Side-chain changes in a minibinder against the chaperone FocC

The target is the chaperone protein FocC from Escherichia coli O6:H1.

Target sequence: GVALGATRVIYPEGQKQVQLAVTNNDDKSSYLIQSWIENAEGKKDARFVITPPLFSMQGKKENTLRIIDATNGQMPEDRESLFWVNVKAIPAMDKAKTGENYLQFAIVSRIKLLYRPQGLVIPPEQAPGKLEFTRENGGLTLFNPTPYYLTVTDLKAGNKSLENTMVPPQGKVTVNIPGGYTGGDITYKTINDYGALTEQVKGVVK

Starting binder: MAYKVEFDPKRAQIIIELDADEFDEEEVKRQLREAAEKNPQLKERIDEVIKIIEEFAEEVEKQRGQ

Structure prediction before any mutation:
């Protein structure tokens, strides 16, 4: 199949472009690759350009997508902004299908694109430990006071495991806990810039 | 959703969207296997798609362990 070289893309302010590797790991199959950028609301958005937008890949090849800042500086300077990179891989067929019965399957890999201004108040490595937890009826509110998006994994409240969630910079997310939060330790990990899990952190309940 | 399945009638495509941070590999595969049982003529094609999904999941896991 087709693999991306990252599970998120960090775009530092001032970079002329960033790159994303695309690899066809299948020596017997070719793919048509289509790429586009969406904003945080899931709509195509031209503030970032991904190129080439359409190309074919033969077996065991690697190509590079380039992502280019077209914001013209019209972005918040005190926090990250979220976009999505979509890479659709359509397997090529060796022969013409009959007109009536052939369905194609296409896989769209969807990864975060995080525009990162210069001069943010803390290093990104310090952000995971800054999450704040507040007890709510039926659950927990996570407050992220940092300028970074935090993708929270392995979130546990007492003996209950909770779904992954992303907490926007300077924002809040409320997660429901079946049976409610009755106390107990909160622990979590995050996914860092390189797509790796951070060390487990014990959450602070306020 | 961590994943989404859409049909594109203009291209006769079934589109499977996988969020690298959140998709559920086993649930996607379960739904595909169920479809293969109901549509045996598609089984070989669906098995190919399952392999692609397994490769995607494997690449994601490599990065998590960095």
């Amino acid at each position: 199949g087709v693999a991306l070289g990252a599970t998120r893309v960090i775009y530092p302010e001032g970079q002329k472009q960033v790159q994303l590797a695309v690899t066809n790991n299948d020596d017997k199959s070719s793919y048509l690759i289509q790429s586009w950028i969406e904003n945080a609301e899931g709509k195509k958005d031209a503030r970032f350009v991904i190129t080439p937008p359409l190309f074919s890949m033969q077996g065991k090849k690697e190509n590079t997508l380039r992502i280019i800042d077209a914001t013209n500086g019209q972005m918040p300077e005190d926090r990250e902004s979220l976009f999505w990179v979509n890479v659709k891989a359509i397997p090529a067929m060796d022969k013409a299908k009959t007109g009536e019965n052939y369905l194609q399957f296409a896989i769209v890999s969807r990864i975060k694109l995080l525009y990162r201004p210069q001069g943010l108040v803390i290093p990104p490595e310090q952000a995971p430990g800054k999450l704040e937890f507040t007890r709510e009826n039926g659950g927990l509110t996570l407050f992220n006071p940092t300028p970074y998006y935090l993708t929270v994994t392995d979130l546990k409240a007492g003996n209950k495991s909770l779904e992954n969630t992303m907490v926007p910079p300077q924002g809040k997310v409320t997660v429901n806990i079946p049976g409610g939060y009755t106390g107990g330790d909160i622990t979590y990990k995050t996914i860092n810039d390189y797509g790796a899990l951070t060390e487990q952190v014990k959450g602070v309940v306020k | 959703m961590a994943y989404k399945v859409e049909f594109d009638p203009k291209r006769a495509q079934i589109i499977i969207e996988l969020d690298a941070d959140e998709f559920d590999e086993e649930e996607v595969k379960r739904q595909l296997r169920e479809a293969a049982e109901k549509n045996p003529q598609l089984k070989e094609r669906i098995d190919e798609v399952i392999k692609i999904i397994e490769e995607f999941a494997e690449e994601v896991e490599k990065q998590r362990g960095q």

All structures and binding effects described here are computed rather than measured.

1. With D19M+D21R, the binder's predicted affinity holds steady against the starting design, our first incumbent. Met19, on the binder's second strand, rests on target Trp84 as the aspartate does. In the following loop, Arg21 gives up the salt bridges to target Arg8 and Lys112 and lies against Thr7 and Ile191. The pose shifts and binder Glu22 takes over those bridges, which may offset the charge reversal. Neither mutation is kept.

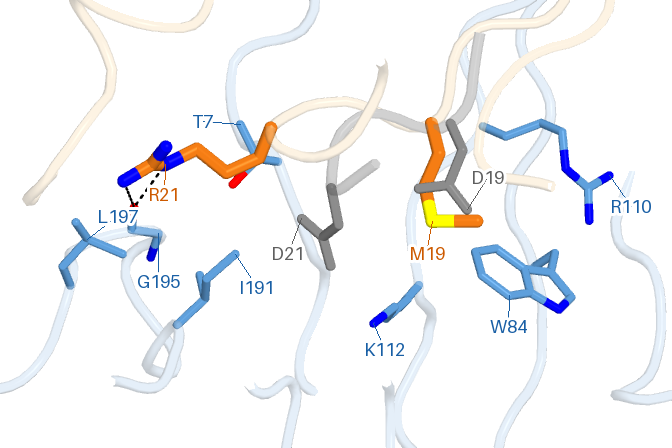
D19M+D21R, with old side chains in gray, new ones in orange, and target residues including Thr7, Trp84, Lys112 and Ile191 in blue. Here and below, any dashes link polar atoms that lie close in one sampled model; the text counts only contacts that most of the models share.

2. In terms of predicted binding, R64I makes the binder far inferior to the incumbent. Arg64, at the end of the binder's second helix, hydrogen-bonds to target Thr7, lies against Ile191 and Leu197, and makes main-chain hydrogen bonds with Gly195 and Leu197. Isoleucine retains only a contact with Thr7. Its short, β-branched side chain probably seats the helix end poorly.

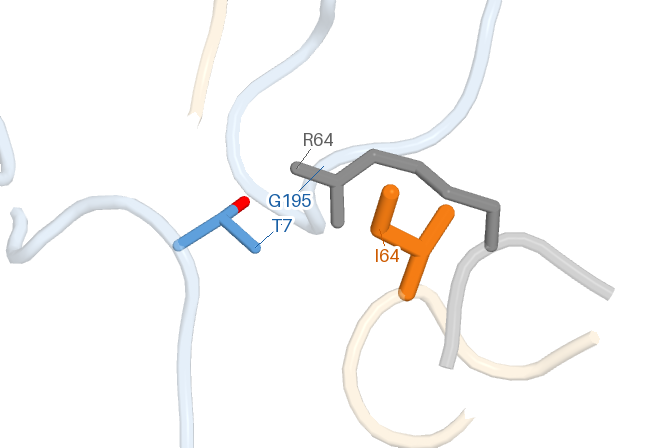
R64I near target Thr7 and Gly195, with the old binder superposed on the new pose.

3. The variant F7L+Q13S+R64N is classed as affinity-reducing in the prediction. Leu7, on the binder's first strand, loses a marginal contact with target Leu103. Ser13, on the second, touches target Gln104 but lacks glutamine's hydrogen bonds to it and to Lys88. Asn64 preserves the main-chain bonds but lets go of target Thr7 and Ile191. Each side chain gets smaller, and the loss cannot be assigned to any one.

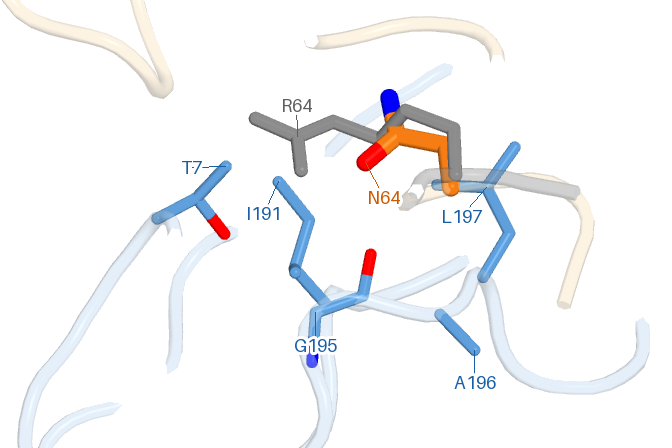
R64N beside target Thr7, Ile191, Gly195 and Leu197.

4. If the binder carries R64L, it is expected to bind less strongly. Leucine preserves the packing against target Ile191 and Leu197 and the main-chain bonds to Gly195 and Leu197, perhaps why it costs less than isoleucine. It cannot supply arginine's side-chain hydrogen bonds to target Thr7 and the Gly195 backbone, which appear useful in this background.

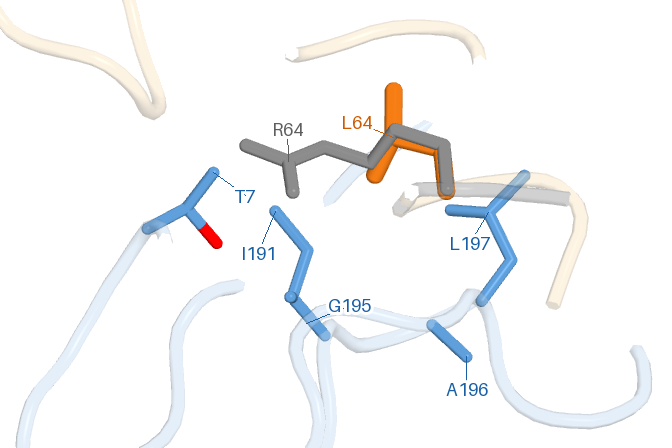
R64L with target Thr7, Ile191, Gly195 and Leu197.

5. Modified through E17T+Q63V+R64M, the binder keeps about the same computed affinity. On its second strand, Thr17 stays against target Val108 and adds Arg110. At the helix end, Val63 and Met64 replace a hydrogen-bond network with packing across target Ala6, Thr7, Ile191 and Gly195, while binder Glu22 gains a salt bridge to target Lys112. The gains and losses may cancel, and the incumbent stays.

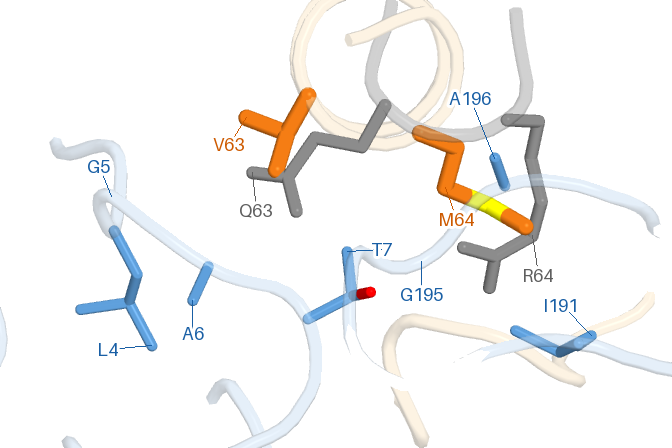
Q63V+R64M among target Ala6, Thr7, Ile191 and Gly195.

6. For binding the target, A20Q is predicted to make the binder superior to the incumbent, and it is carried forward. This loop residue, just past the second strand, keeps its main-chain bond to target Arg110, while the longer side chain meets Ile111 in place of Thr7. Binder Glu22 also gains a salt bridge to target Lys112, though some strand contacts lapse, so the benefit may come partly from a resettled loop.

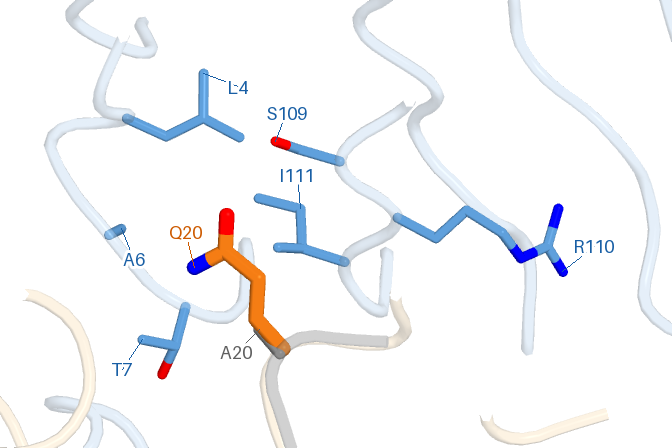
A20Q near target Thr7, Arg110 and Ile111.

7. The prediction classes A12Y+E22Y as affinity-neutral, and the incumbent stands. Tyr12, on the binder's second strand, keeps its main-chain bond to target Gln104 but exchanges Leu103 for packing and a hydrogen bond with Asn101. In the loop, Tyr22 trades the salt bridge with target Lys112 for hydrogen bonds to the Val152 and Thr165 backbone. The rings find new partners, apparently worth no more than those they displace.

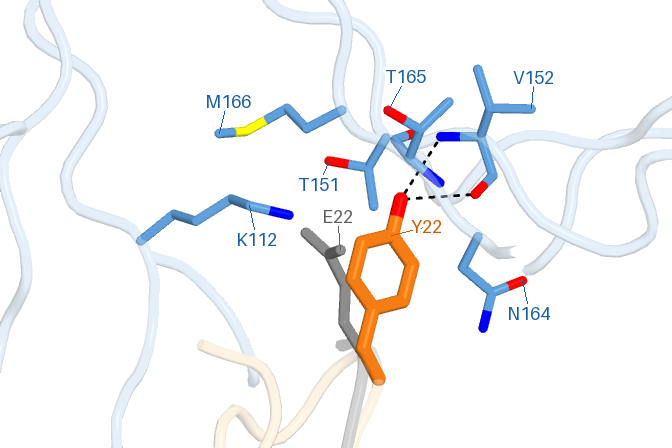
E22Y with target Lys112, Thr151, Val152, Asn164 and Thr165.

8. Given L42Y+I52L+R64L, the binder is expected to bind about as strongly as the incumbent, which remains. All three lie on its second helix. Tyr42 adds target Leu103 to an existing Asn101 contact, and Leu52 meets target Phe105 as isoleucine does. Leu64 packs against target Ile191 and bonds to Leu197 through the main chain. Since R64L alone is unfavorable in the starting design, it could be masking a small gain here.

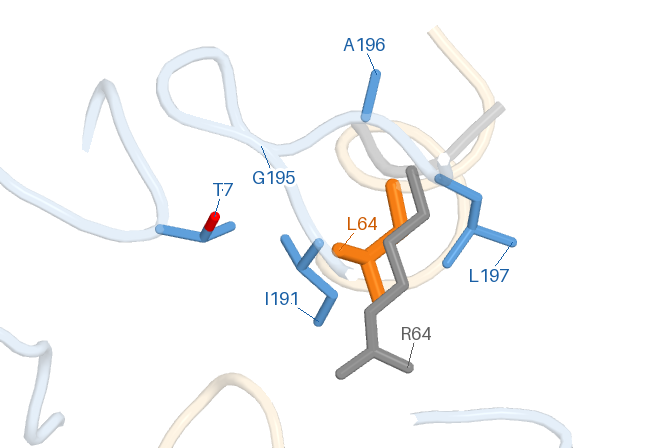
R64L beside target Ile191, Gly195 and Leu197.

9. Through L42Y alone, predicted affinity rises slightly, giving a new incumbent. Where leucine touches only target Asn101, the ring spans Asn101 and Leu103, plausibly covering more of that loop. At the far end of the interface, binder Gln20 gains contacts with target Leu4, Ala6 and Thr7, so the effect need not be wholly local.

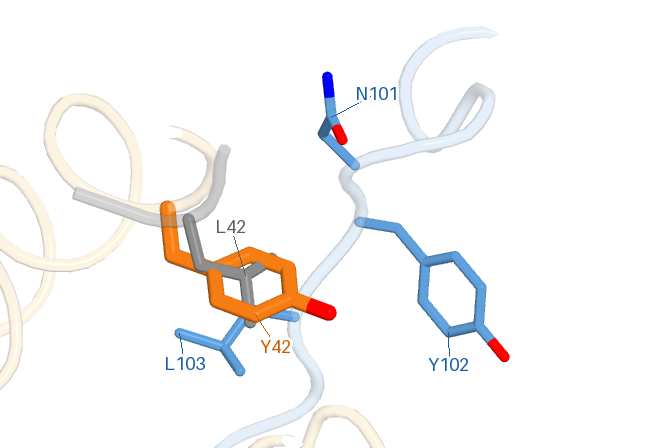
L42Y against target Asn101, Tyr102 and Leu103.

10. In modelled binding, E22D+V49A leaves the binder on par with the incumbent and is not kept. The shorter Asp22 holds its hydrogen bond to target Asn164 but loses the Lys112 salt bridge and the packing against Thr151 and Ile191. Ala49, on the second helix, still reaches target Phe105, suggesting that a small nonpolar group can suffice there.

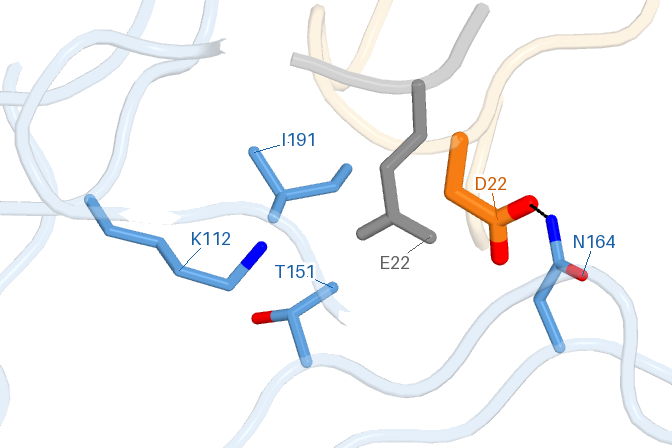
E22D near target Lys112, Thr151, Asn164 and Ile191.

11. The variant E22D+E59N+Q63F is computed to be affinity-enhancing and becomes the incumbent. Asp22 again holds target Asn164, while Asn59 on the second helix gives up packing against target Ala3 and Thr23 for only glancing contacts. Where Gln63 touches just target Gly5, Phe63 spreads over Gly5, Ala6, Thr7 and Gly195 and makes a main-chain bond to Ala196. Binder Arg64 also regains its hydrogen bond to target Thr7. A flat ring suits the exposed backbone of such small residues, but no variant isolates its contribution.

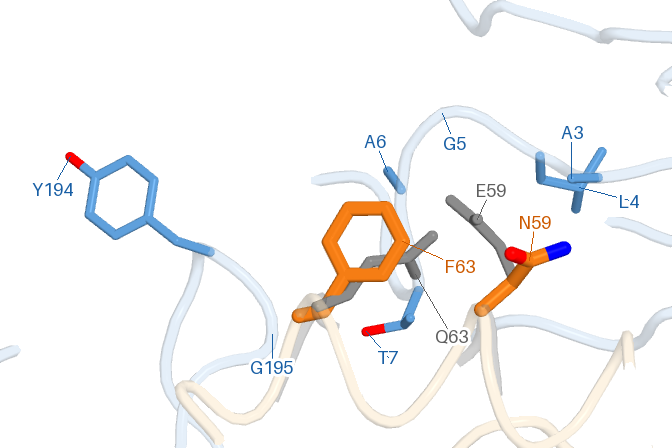
E59N+Q63F along target Ala3 to Thr7 and Gly195, with the old binder superposed on the new pose.

12. If Q31E+Y42L is introduced, the binder is predicted to bind about as strongly, so the incumbent stays. Position 31, on its first helix, has no lasting contact with the target as either residue. Leu42 merely brushes the target's Glu100 to Leu103 loop, where tyrosine packs against Asn101 and Leu103. The even result is consistent with the ring's advantage being small.

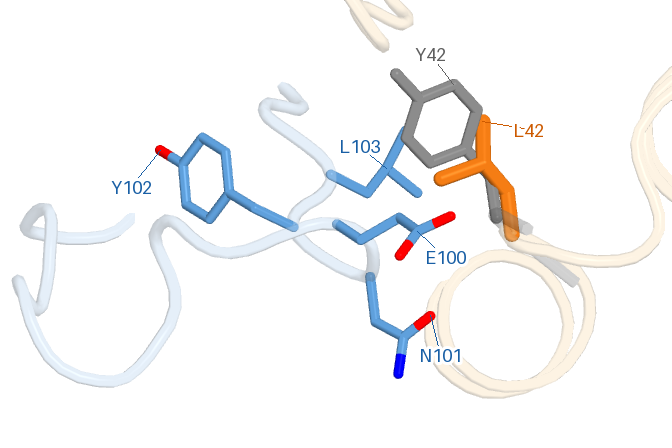
Y42L beside target Glu100 to Leu103.

13. With V49A+I52L+R64L, modelled affinity holds steady, and nothing is carried forward. Binder Ala49 and Leu52 preserve the contacts with target Phe105, and Leu52 also keeps Ile107. Leu64 loses arginine's side-chain hydrogen bonds but still lies against target Ile191 and Leu197. The contacts do not show why this combination tolerates a leucine that is unfavorable alone in the starting design.

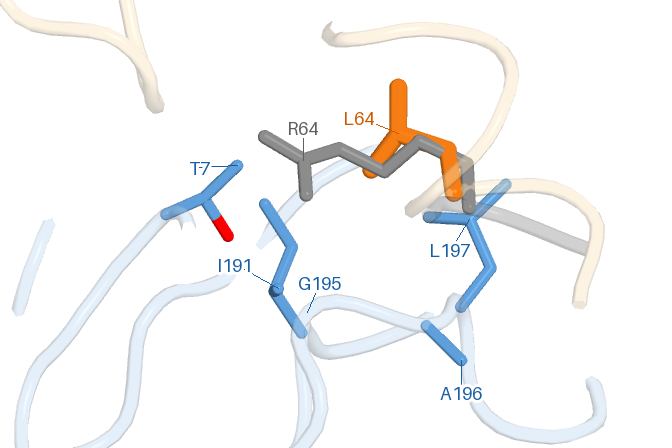
R64L among target Thr7, Ile191, Gly195 and Leu197.

14. As to predicted binding, Q41E+Y42V+V60Y makes the binder far inferior to the incumbent. On the second helix, Glu41 remains peripheral, and Val42 only grazes target Leu103 and Phe105, without tyrosine's packing. Tyr60 loses valine's faint contact with target Thr7 and finds no steady replacement. Binder Arg45 and Ile46 also stop packing against target Leu103, and binder Ile52 leaves target Phe105. The helix may be seated less well, though no single mutation can be blamed.

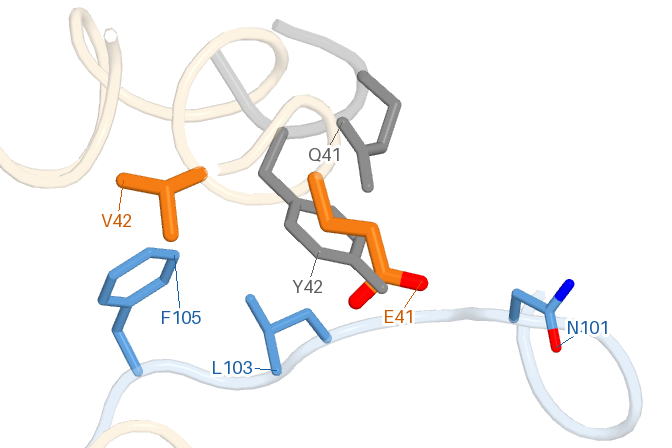
Q41E+Y42V near target Asn101, Leu103 and Phe105, with the old binder superposed on the new pose.

15. D19E+R45I falls in the affinity-neutral class by prediction and is not kept. Binder Glu19 stays on target Trp84. On the second helix, Ile45 loses arginine's hydrogen bond to the target's Leu103 backbone, but keeps the packing against Leu103 and Phe105 and adds Ala96, Lys97 and Thr98. The wider packing may compensate for the polar contact.

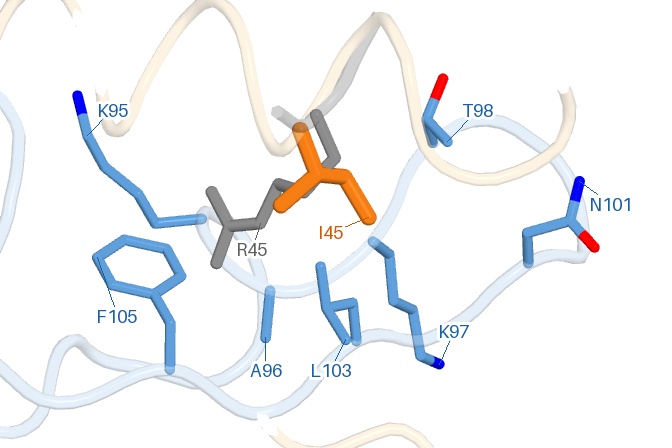
R45I with target Ala96, Lys97, Thr98, Leu103 and Phe105.

16. If the binder takes I14L, it is expected to bind about as strongly, and the incumbent remains. This second-strand residue keeps its main-chain bonds to target Gln104 and Ala106, and leucine reaches Phe105 as well as Leu103. Meanwhile binder Phe63 and Arg64 lose hydrogen bonds to target Ala196 and Thr7, possibly offsetting the added packing.

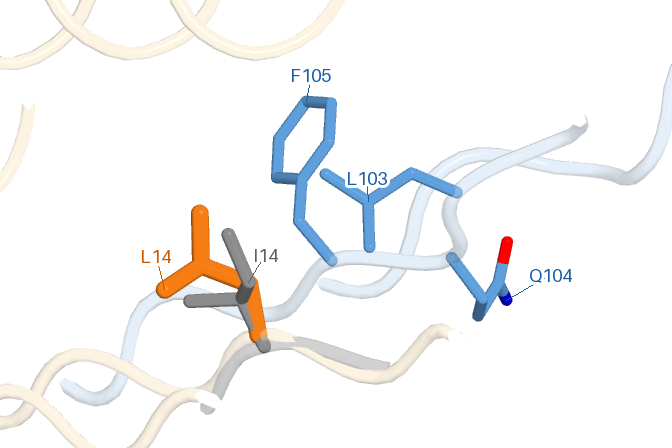
I14L beside target Leu103, Gln104 and Phe105.

17. Through I14L+Q20A, predicted affinity rises, and both mutations are kept. Binder Leu14 again spans target Leu103 and Phe105. Ala20 gives up target Ile111 but retains Thr7 and the main-chain bond to Arg110, while binder Ile16 gains packing against target Ile107. Since I14L alone is neutral, restoring alanine seems to make the difference in this background. Glutamine is the better residue in the starting design, and the contacts do not readily explain the reversal.

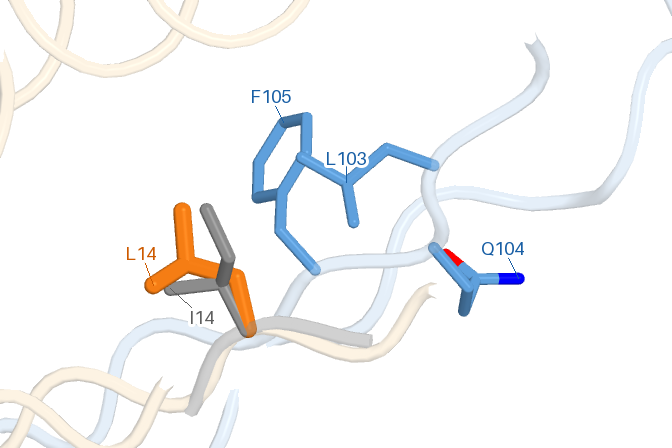
I14L with target Leu103, Gln104 and Phe105.

This last variant is the best overall. It differs from the start by I14L+E22D+L42Y+E59N+Q63F and is predicted to bind far better, with a confidently modelled interface.

Final binder: MAYKVEFDPKRAQLIIELDADDFDEEEVKRQLREAAEKNPQYKERIDEVIKIIEEFAENVEKFRGQ

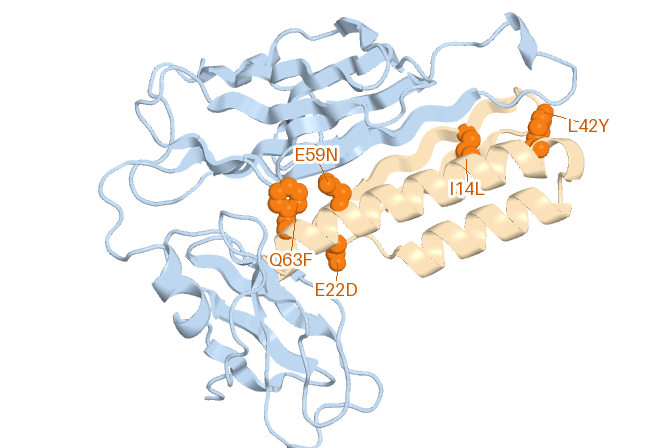
The final complex, with the target in pale blue, the binder in pale orange, and side chains that differ from the start as orange spheres.

The predictions favor a binder whose residues 12 to 20 pair through the main chain with the target's Gln104 to Arg110 strand. Nonpolar side chains at binder positions 14, 16, 46, 49 and 52 cover target Leu103, Phe105 and Ile107, with aliphatic swaps tolerated at 14, 49 and 52. Tyrosine at binder position 42 adds a little. The favored designs keep an acidic residue at 21 facing target Arg8 and Lys112, while the choice between alanine and glutamine at binder position 20 depends on context.

At the end of the binder's second helix, the predictions favor Phe63, in the company of Asp22 and Asn59, and an arginine at 64 that can both pack and hydrogen-bond. They argue against isoleucine at 64, against leucine there as a lone change to the starting design, and against the combinations F7L+Q13S+R64N and Q41E+Y42V+V60Y, all of which strip contacts from that helix.